How does a small protein grip a surface that is both greasy and charged? The target here, an acetyltransferase from Candidatus Methanofastidiosum methylthiophilus, offers a site where aromatic and aliphatic side chains lie among acidic ones. A binder has to cover the first kind without stranding the second away from water.

Target sequence: MEIVKATKSHAIELSALLKGLDTEEYSFSKVEKITPLIEEGNYYIAIDEGKIVGAIGLLIVEESCEIDALITSKKGVGKALIDFTVELCKNEHVKKLWCWSLKRYNAIGFYDKMGFKEQFLLEKHWCGEDCYIFGRVIE

The starting design, a 75-residue helical minibinder: MTRAEQFRAEVLRLLFRMQELLARDPFKAYRTALLAVMTKFPDITQEEVEELHRIVVELYRIYRRRYGNFPDKDF

Computed backbone of the complex, before any changes:
Amino acid sequence: MEIVKATKSHAIELSALLKGLDTEEYSFSKVEKITPLIEEGNYYIAIDEGKIVGAIGLLIVEESCEIDALITSKKGVGKALIDFTVELCKNEHVKKLWCWSLKRYNAIGFYDKMGFKEQFLLEKHWCGEDCYIFGRVIE
Amino acid sequence: MTRAEQFRAEVLRLLFRMQELLARDPFKAYRTALLAVMTKFPDITQEEVEELHRIVVELYRIYRRRYGNFPDKDF
């Protein structure tokens, strides 16, 4: 398995994987939405046996990095993508790695295990749903 | 400067730096801007979160017009 920056040639397969993140209120998977992010270098993909098995979208603004999207189709790939991202953040001198997660996704256990020890609950924040913001300090 | 003035100035500075993203995807620009502001203002208040949201909505309407983006729905 290797983690590489996505290119335009990955857009269709990446879109198919990202459909798992889509909600009625927002699409992560539309090709016209992901293409500029690919061109800006914001997507990384995990490839195993020639197939995309995970993707992570990153937006770095100054000393802050947001995990814009994280989705996997194979066990252990999520940890690999997070570990890769932490090293990227160290090299980019980022102080904080952040992500948003709807409470109903039940992702708190995963992000806590990944070292996201800052956990903020915003009640009824997004379309009437509770939302977590998970944060990790980057050393 | 007051805290309110410092907060508003920082929000505007960040959003001007991400004008193209804001015009293309105001939801994503909002999320990214909020997290960047929270890195600098860890004691952010509910009123400040709401203020940031209002600023994003206002600037989105301006920038979508300037960049020729006329989507059917707002965030």
């Amino acid at each position: 398995m290797e983690i590489v920056k996505a290119t335009k040639s990955h857009a269709i397969e990446l879109s198919a994987l990202l459909k798992g993140l889509d909600t009625e209120e927002y699409s992560f998977s539309k090709v016209e939405k992901i293409t500029p992010l690919i061109e800006e270098g914001n997507y990384y993909i995990a490839i195993d046996e020639g197939k995309i098995v995970g993707a992570i979208g990153l937006l770095i603004v100054e000393e802050s990095c947001e995990i814009d999207a994280l989705i996997t189709s194979k066990k252990g790939v999520g940890k690999a993508l997070i570990d890769f991202t932490v090293e990227l953040c160290k090299n980019e001198h980022v102080k904080k790695l952040w992500c948003w997660s709807l409470k109903r996704y039940n992702a708190i256990g995963f992000y806590d295990k990944m070292g996201f020890k800052e956990q903020f609950l915003l009640e009824k924040h997004w379309c009437g749903e509770d939302c977590y913001i998970f944060g990790r300090v980057i050393e | 400067m007051t805290r309110a003035e410092q907060f508003r100035a920082e929000v505007l500075r960040l959003l001007f730096r991400m004008q193209e993203l804001l015009a293309r995807d105001p939801f994503k620009a909002y999320r990214t801007a909020l997290l960047a502001v929270m890195t600098k203002f860890p004691d952010i208040t509910q009123e400040e979160v709401e203020e940031l949201h209002r600023i994003v909505v206002e600037l989105y309407r301006i920038y979508r017009r300037r960049y020729g983006n006329f989507p059917d729905k707002d965030f």

All structures and binding outcomes here are computational predictions, and none has been measured. Each step edits the binder and is compared with the baseline, the best design so far.

Q: What does L35K do in the binder's third helix?

A: The predicted effect is strongly negative. L35 lies against the target's W98, W100, I133 and E66, and with lysine the model finds no reliable binding arrangement. Even with an acid nearby, burying a charge in this largely nonpolar patch is probably costly. The start remains the baseline.

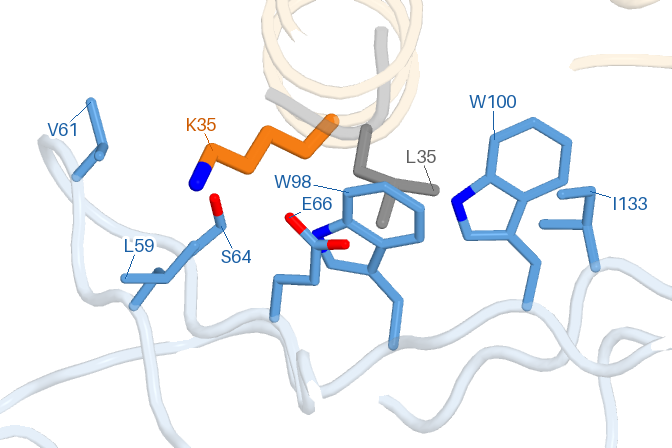
L35K near target W98, W100, I133 and E66, with the old side chain gray, the new one orange and target residues blue. Each close-up shows one of several predicted models, with close polar atoms joined by dashes; only those that persist from model to model count as bonds in the text.

Q: How about F27K+L35A+K73L?

A: This is a predicted loss, so the baseline stands. Of the target's residues, K27 keeps W126 but loses Y26, and the small A35 reaches only W98. L73 gives up a faint touch on target E25, and the binder repositions. Thinner nonpolar packing is a plausible cause, though the edits cannot be separated.

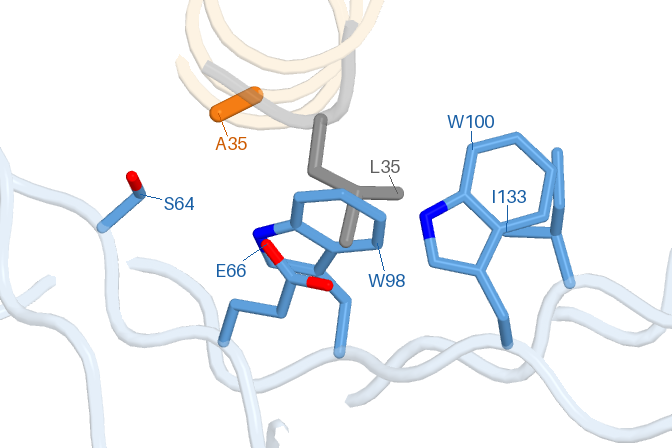
L35A beside target W98, W100, I133 and E66.

Q: What happens with R24H+F27I+L35V?

A: The trio is predicted to stabilize the complex and becomes the baseline. H24, in helix 2, lets go of target P36 and E40, while I27 keeps phenylalanine's partners, target Y26 and W126. V35 loses target W100 but holds E66, W98 and I133, adding a backbone hydrogen bond with W98. Compact branched side chains may seat helix 3 better, but no single edit can take the credit.

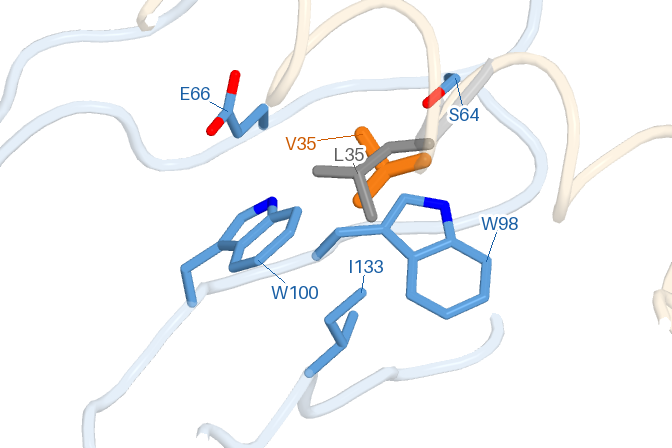
L35V among target E66, W98, W100 and I133.

Q: Where does R17M+K28E+P42L lead?

A: To a large predicted loss, with no dependable model of the complex. The baseline has salt bridges from binder R17 to target E62 and from binder K28 to target D68, while P42 only grazes target F120. Methionine cannot form its bridge, and glutamate would face a like charge, so electrostatics is a likely culprit. The edits are dropped.

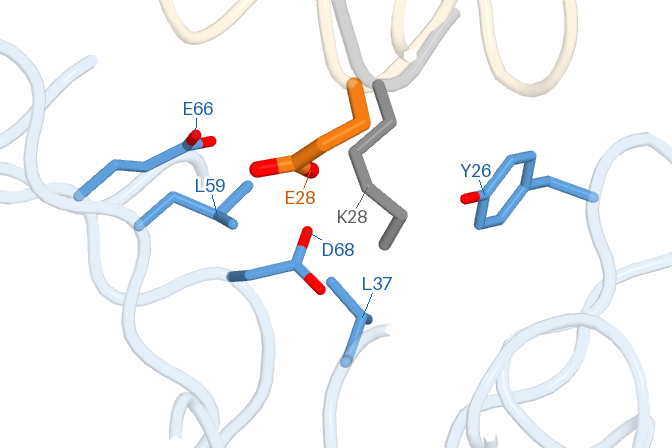
K28E, laid onto the earlier design's pose, near target Y26, L37, L59 and D68.

Q: And V35K on this baseline?

A: It is predicted to destabilize the complex severely, leaving no trustworthy placement. Valine's nonpolar contact with target W98 and I133 is apparently something lysine cannot replace. V35 stays.

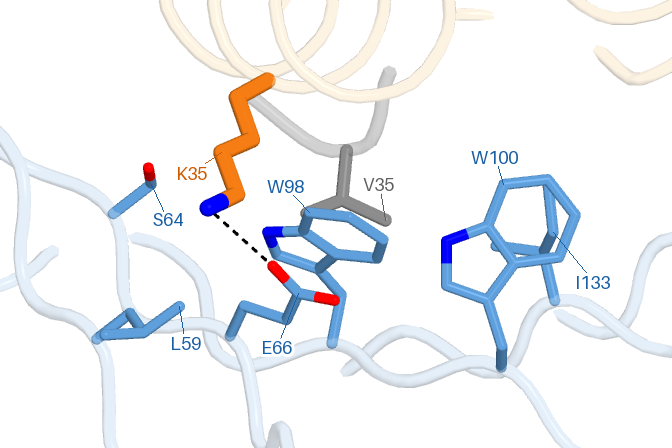
V35K with target E66, W98, W100 and I133.

Q: What comes of the reversion H24R?

A: A predicted gain, and a new baseline. Histidine has no lasting partner, whereas the longer arginine rests on target P36 and forms a salt bridge with E40. Binder K28 also regains target L37. The design now differs from the start only by F27I+L35V, so that pair is beneficial in the model.

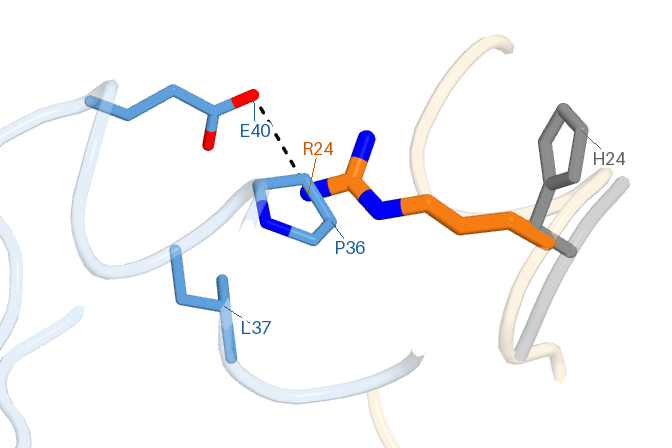
H24R next to target P36, L37 and E40.

Q: How does V35K+E50N+K73Y fare?

A: The predicted effect is sharply negative, and the baseline holds. K35 retains only W98 of valine's target partners. In helix 4, N50 brushes target L121, and in the tail, Y73 hydrogen-bonds to the backbone of target H125 and C127. But the binder moves, and its R13 and R17 lose contacts with target E62. Given the earlier steps, V35K is the main suspect.

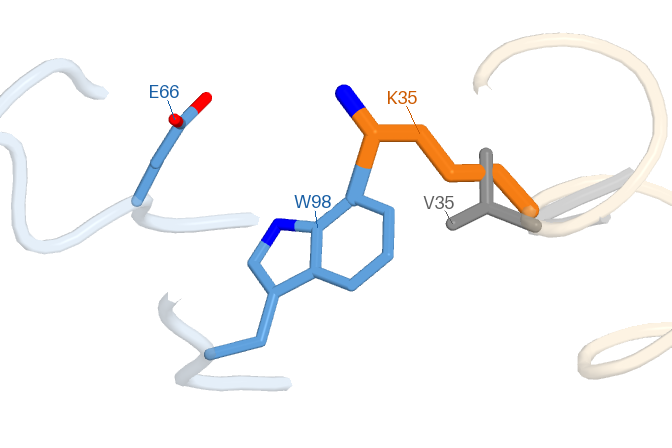
V35K by target E66 and W98, with the old binder laid onto the new pose.

Q: What about I27F+V35K+K73Y?

A: Another large predicted loss, also discarded. F27 trades target Y26 for C127 while keeping W126, and Y73 skims C127. K35 does form a salt bridge with target E66, but it loses W100 and the backbone bond with W98 as the binder settles elsewhere. A new charge pair evidently need not rescue a disturbed interface.

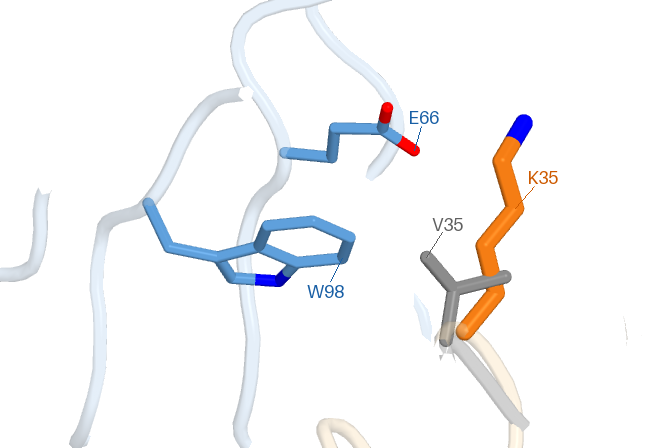
V35K near target E66 and W98, with the old binder laid onto the new pose.

Q: What does K73Y do alone?

A: The predicted effect is neutral. Tyrosine gives this unengaged tail position a hydrogen bond to target K33, while binder Y30 loses target W100. The changes may offset each other or simply matter little. The baseline keeps K73.

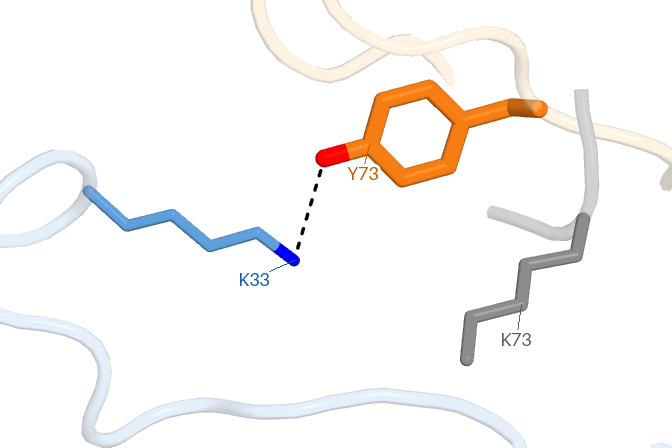
K73Y and target K33, with the old binder laid onto the new pose.

Q: And V35K alone, now that R24 is back?

A: The predicted loss is again large, and no credible complex emerges. Replacing the valine that sits against target W98 and W100 is enough by itself, so it could account for both recent triple-edit results. V35 remains.

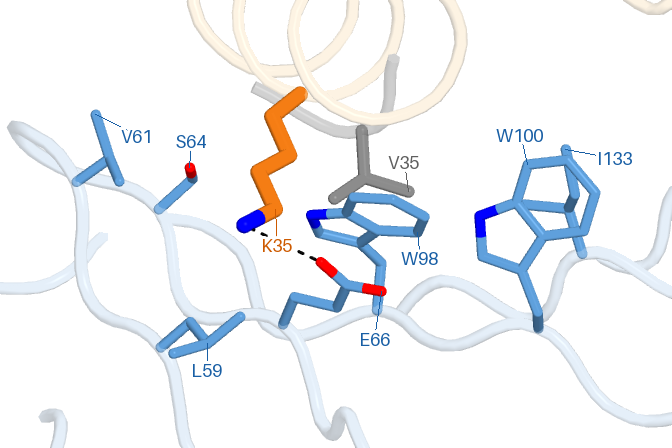
V35K amid target E66, W98, W100 and I133.

Q: What is the effect of R24L?

A: The predicted effect is positive, and L24 joins the baseline. Leucine gives up the salt bridge to target E40 but covers both P36 and L37. Nearby, binder L21 meets target L59 and binder D25 pairs with target K33. Closer nonpolar packing around helix 2 seems to outweigh the lost bridge, binder Y30's lost contacts and the approach of binder E20 to the like-charged target E40.

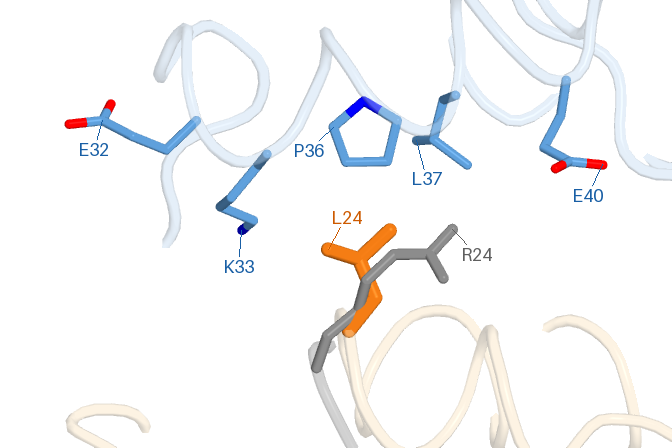
R24L beside target K33, P36, L37 and E40.

Q: How does the complex respond to R31T+T32K+E50M?

A: The set is predicted to destabilize it greatly, with no convincing fit, and is not kept. In the baseline, R31 lies along target W100 and W126, T32 touches target L59 and hydrogen-bonds to E66, and E50 is marginal. Threonine probably cannot match arginine's reach across the rings, and lysine may crowd position 32, but neither edit is tested alone.

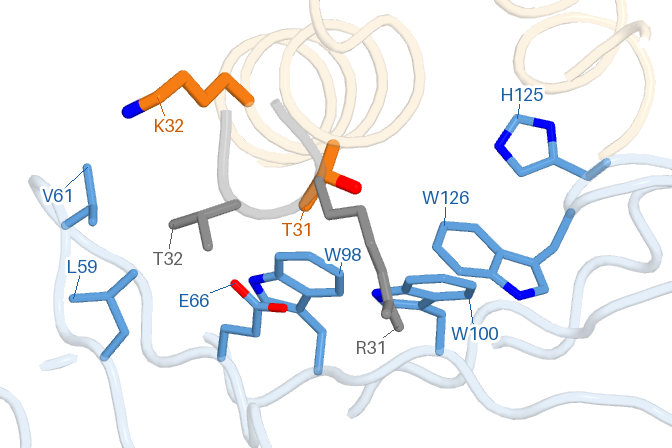
R31T and T32K with target L59, E66, W100 and W126.

Q: What follows from R13Q+L24S+K28Y?

A: A steep predicted loss, with the binder's position left uncertain. Glutamine cannot keep the salt bridge to target E62, serine offers little to target P36 and L37, and tyrosine lacks the charge that pairs with target D68. Any of these could be responsible. The baseline is unchanged.

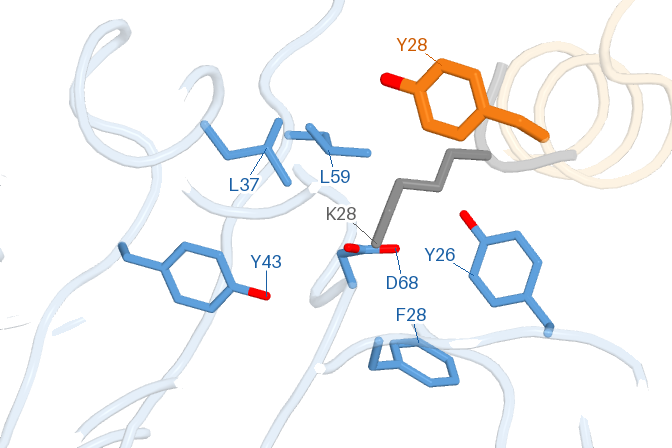
K28Y near target Y26, L37, L59 and D68.

Q: What about L24F+H53N+F75V?

A: The predicted effect is negative, so these edits are set aside. F24 keeps target P36 but swaps L37 for K33. N53 loses histidine's hold on target L122 and H125, and V75 also leaves H125. The cost could come from either edge of the interface.

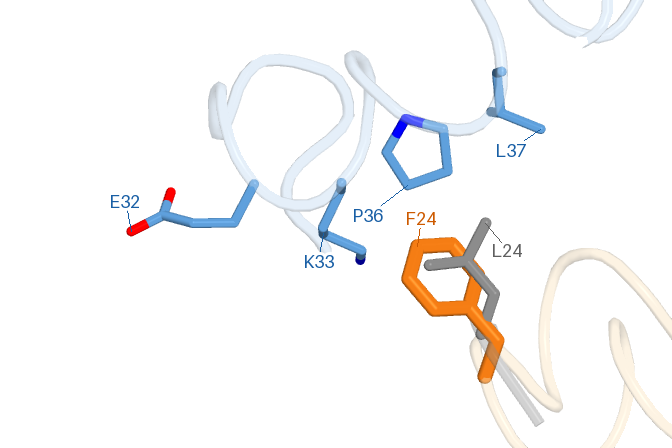
L24F next to target K33, P36 and L37.

Q: What happens with L24I?

A: It brings a large predicted loss, and leucine stays. Isoleucine makes no persistent target contact, and binder M18 and L21 come away from target V61 and L59. The two isomers are similarly greasy, so shape is the likely issue: branching nearer the backbone may suit helix 2 poorly or miss target P36 and L37.

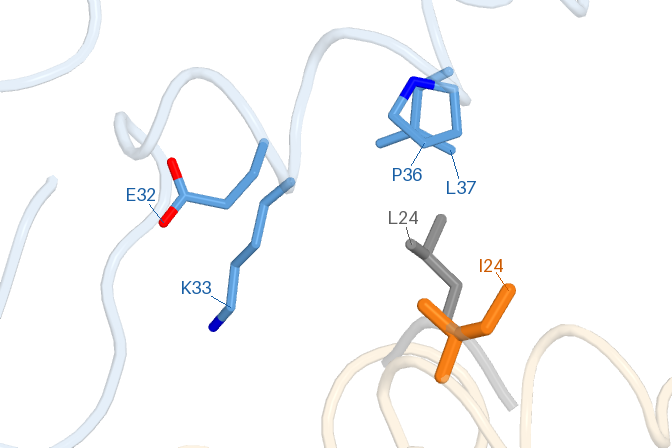
L24I with target K33, P36 and L37.

Q: What does L14W do in the first helix?

A: It is predicted to destabilize the complex and is not adopted. Tryptophan presses against target V61 and E62, which leucine hardly reaches, and binder R31 gains a salt bridge to target E66. Yet binder M18 and L21 lose target V61 and L59, suggesting that the bulky ring props its neighbors away.

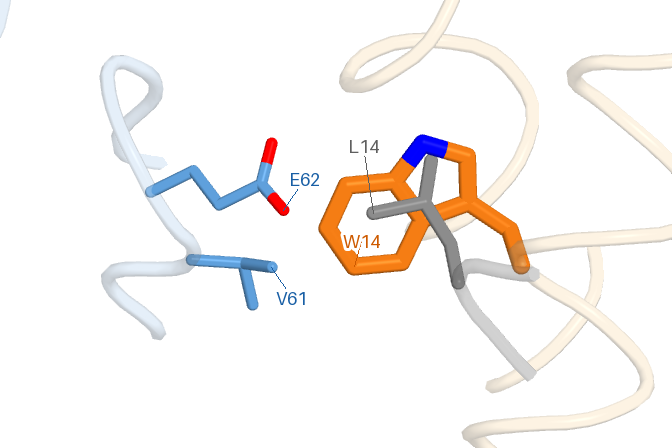
L14W against target V61 and E62.

The best design overall carries R24L+F27I+L35V, a large predicted gain over the start, with a confidently modelled interface.

Its sequence: MTRAEQFRAEVLRLLFRMQELLALDPIKAYRTALVAVMTKFPDITQEEVEELHRIVVELYRIYRRRYGNFPDKDF

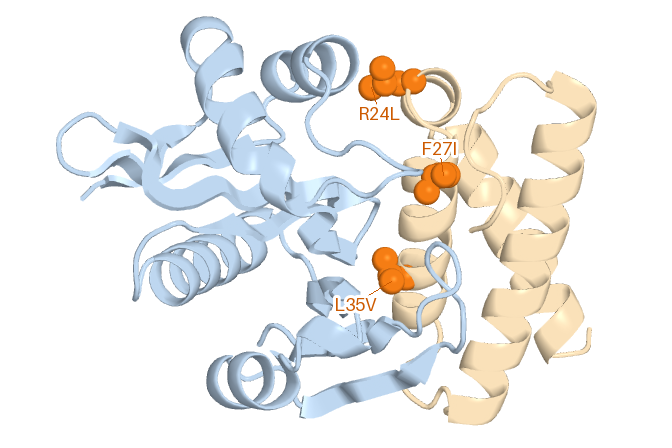
The whole final complex, with the target pale blue, the binder pale orange and side chains that differ from the start as orange spheres.

So what does this target want? The predictions favor a compact nonpolar side chain at binder position 35, facing target W98, W100 and I133, with the binder's L34 and M38 alongside. V35 and I27, the latter against target Y26 and W126, work well as a pair. At binder position 24, leucine is the best residue tried for covering target P36 and L37.

Around that core, the predictions favor keeping the binder's positive charges: R13, R17 and K40 for target E62, and K28 for target D68. Binder R31 along the tryptophans, T32 at target E66 and H53 at target H125 also look worth preserving, although none of these charged or polar residues is tested individually.

The clearest things to avoid are lysine at binder position 35 and isoleucine at 24, followed by tryptophan at 14. In these models, an added contact can fail to pay off when its neighbors lose theirs.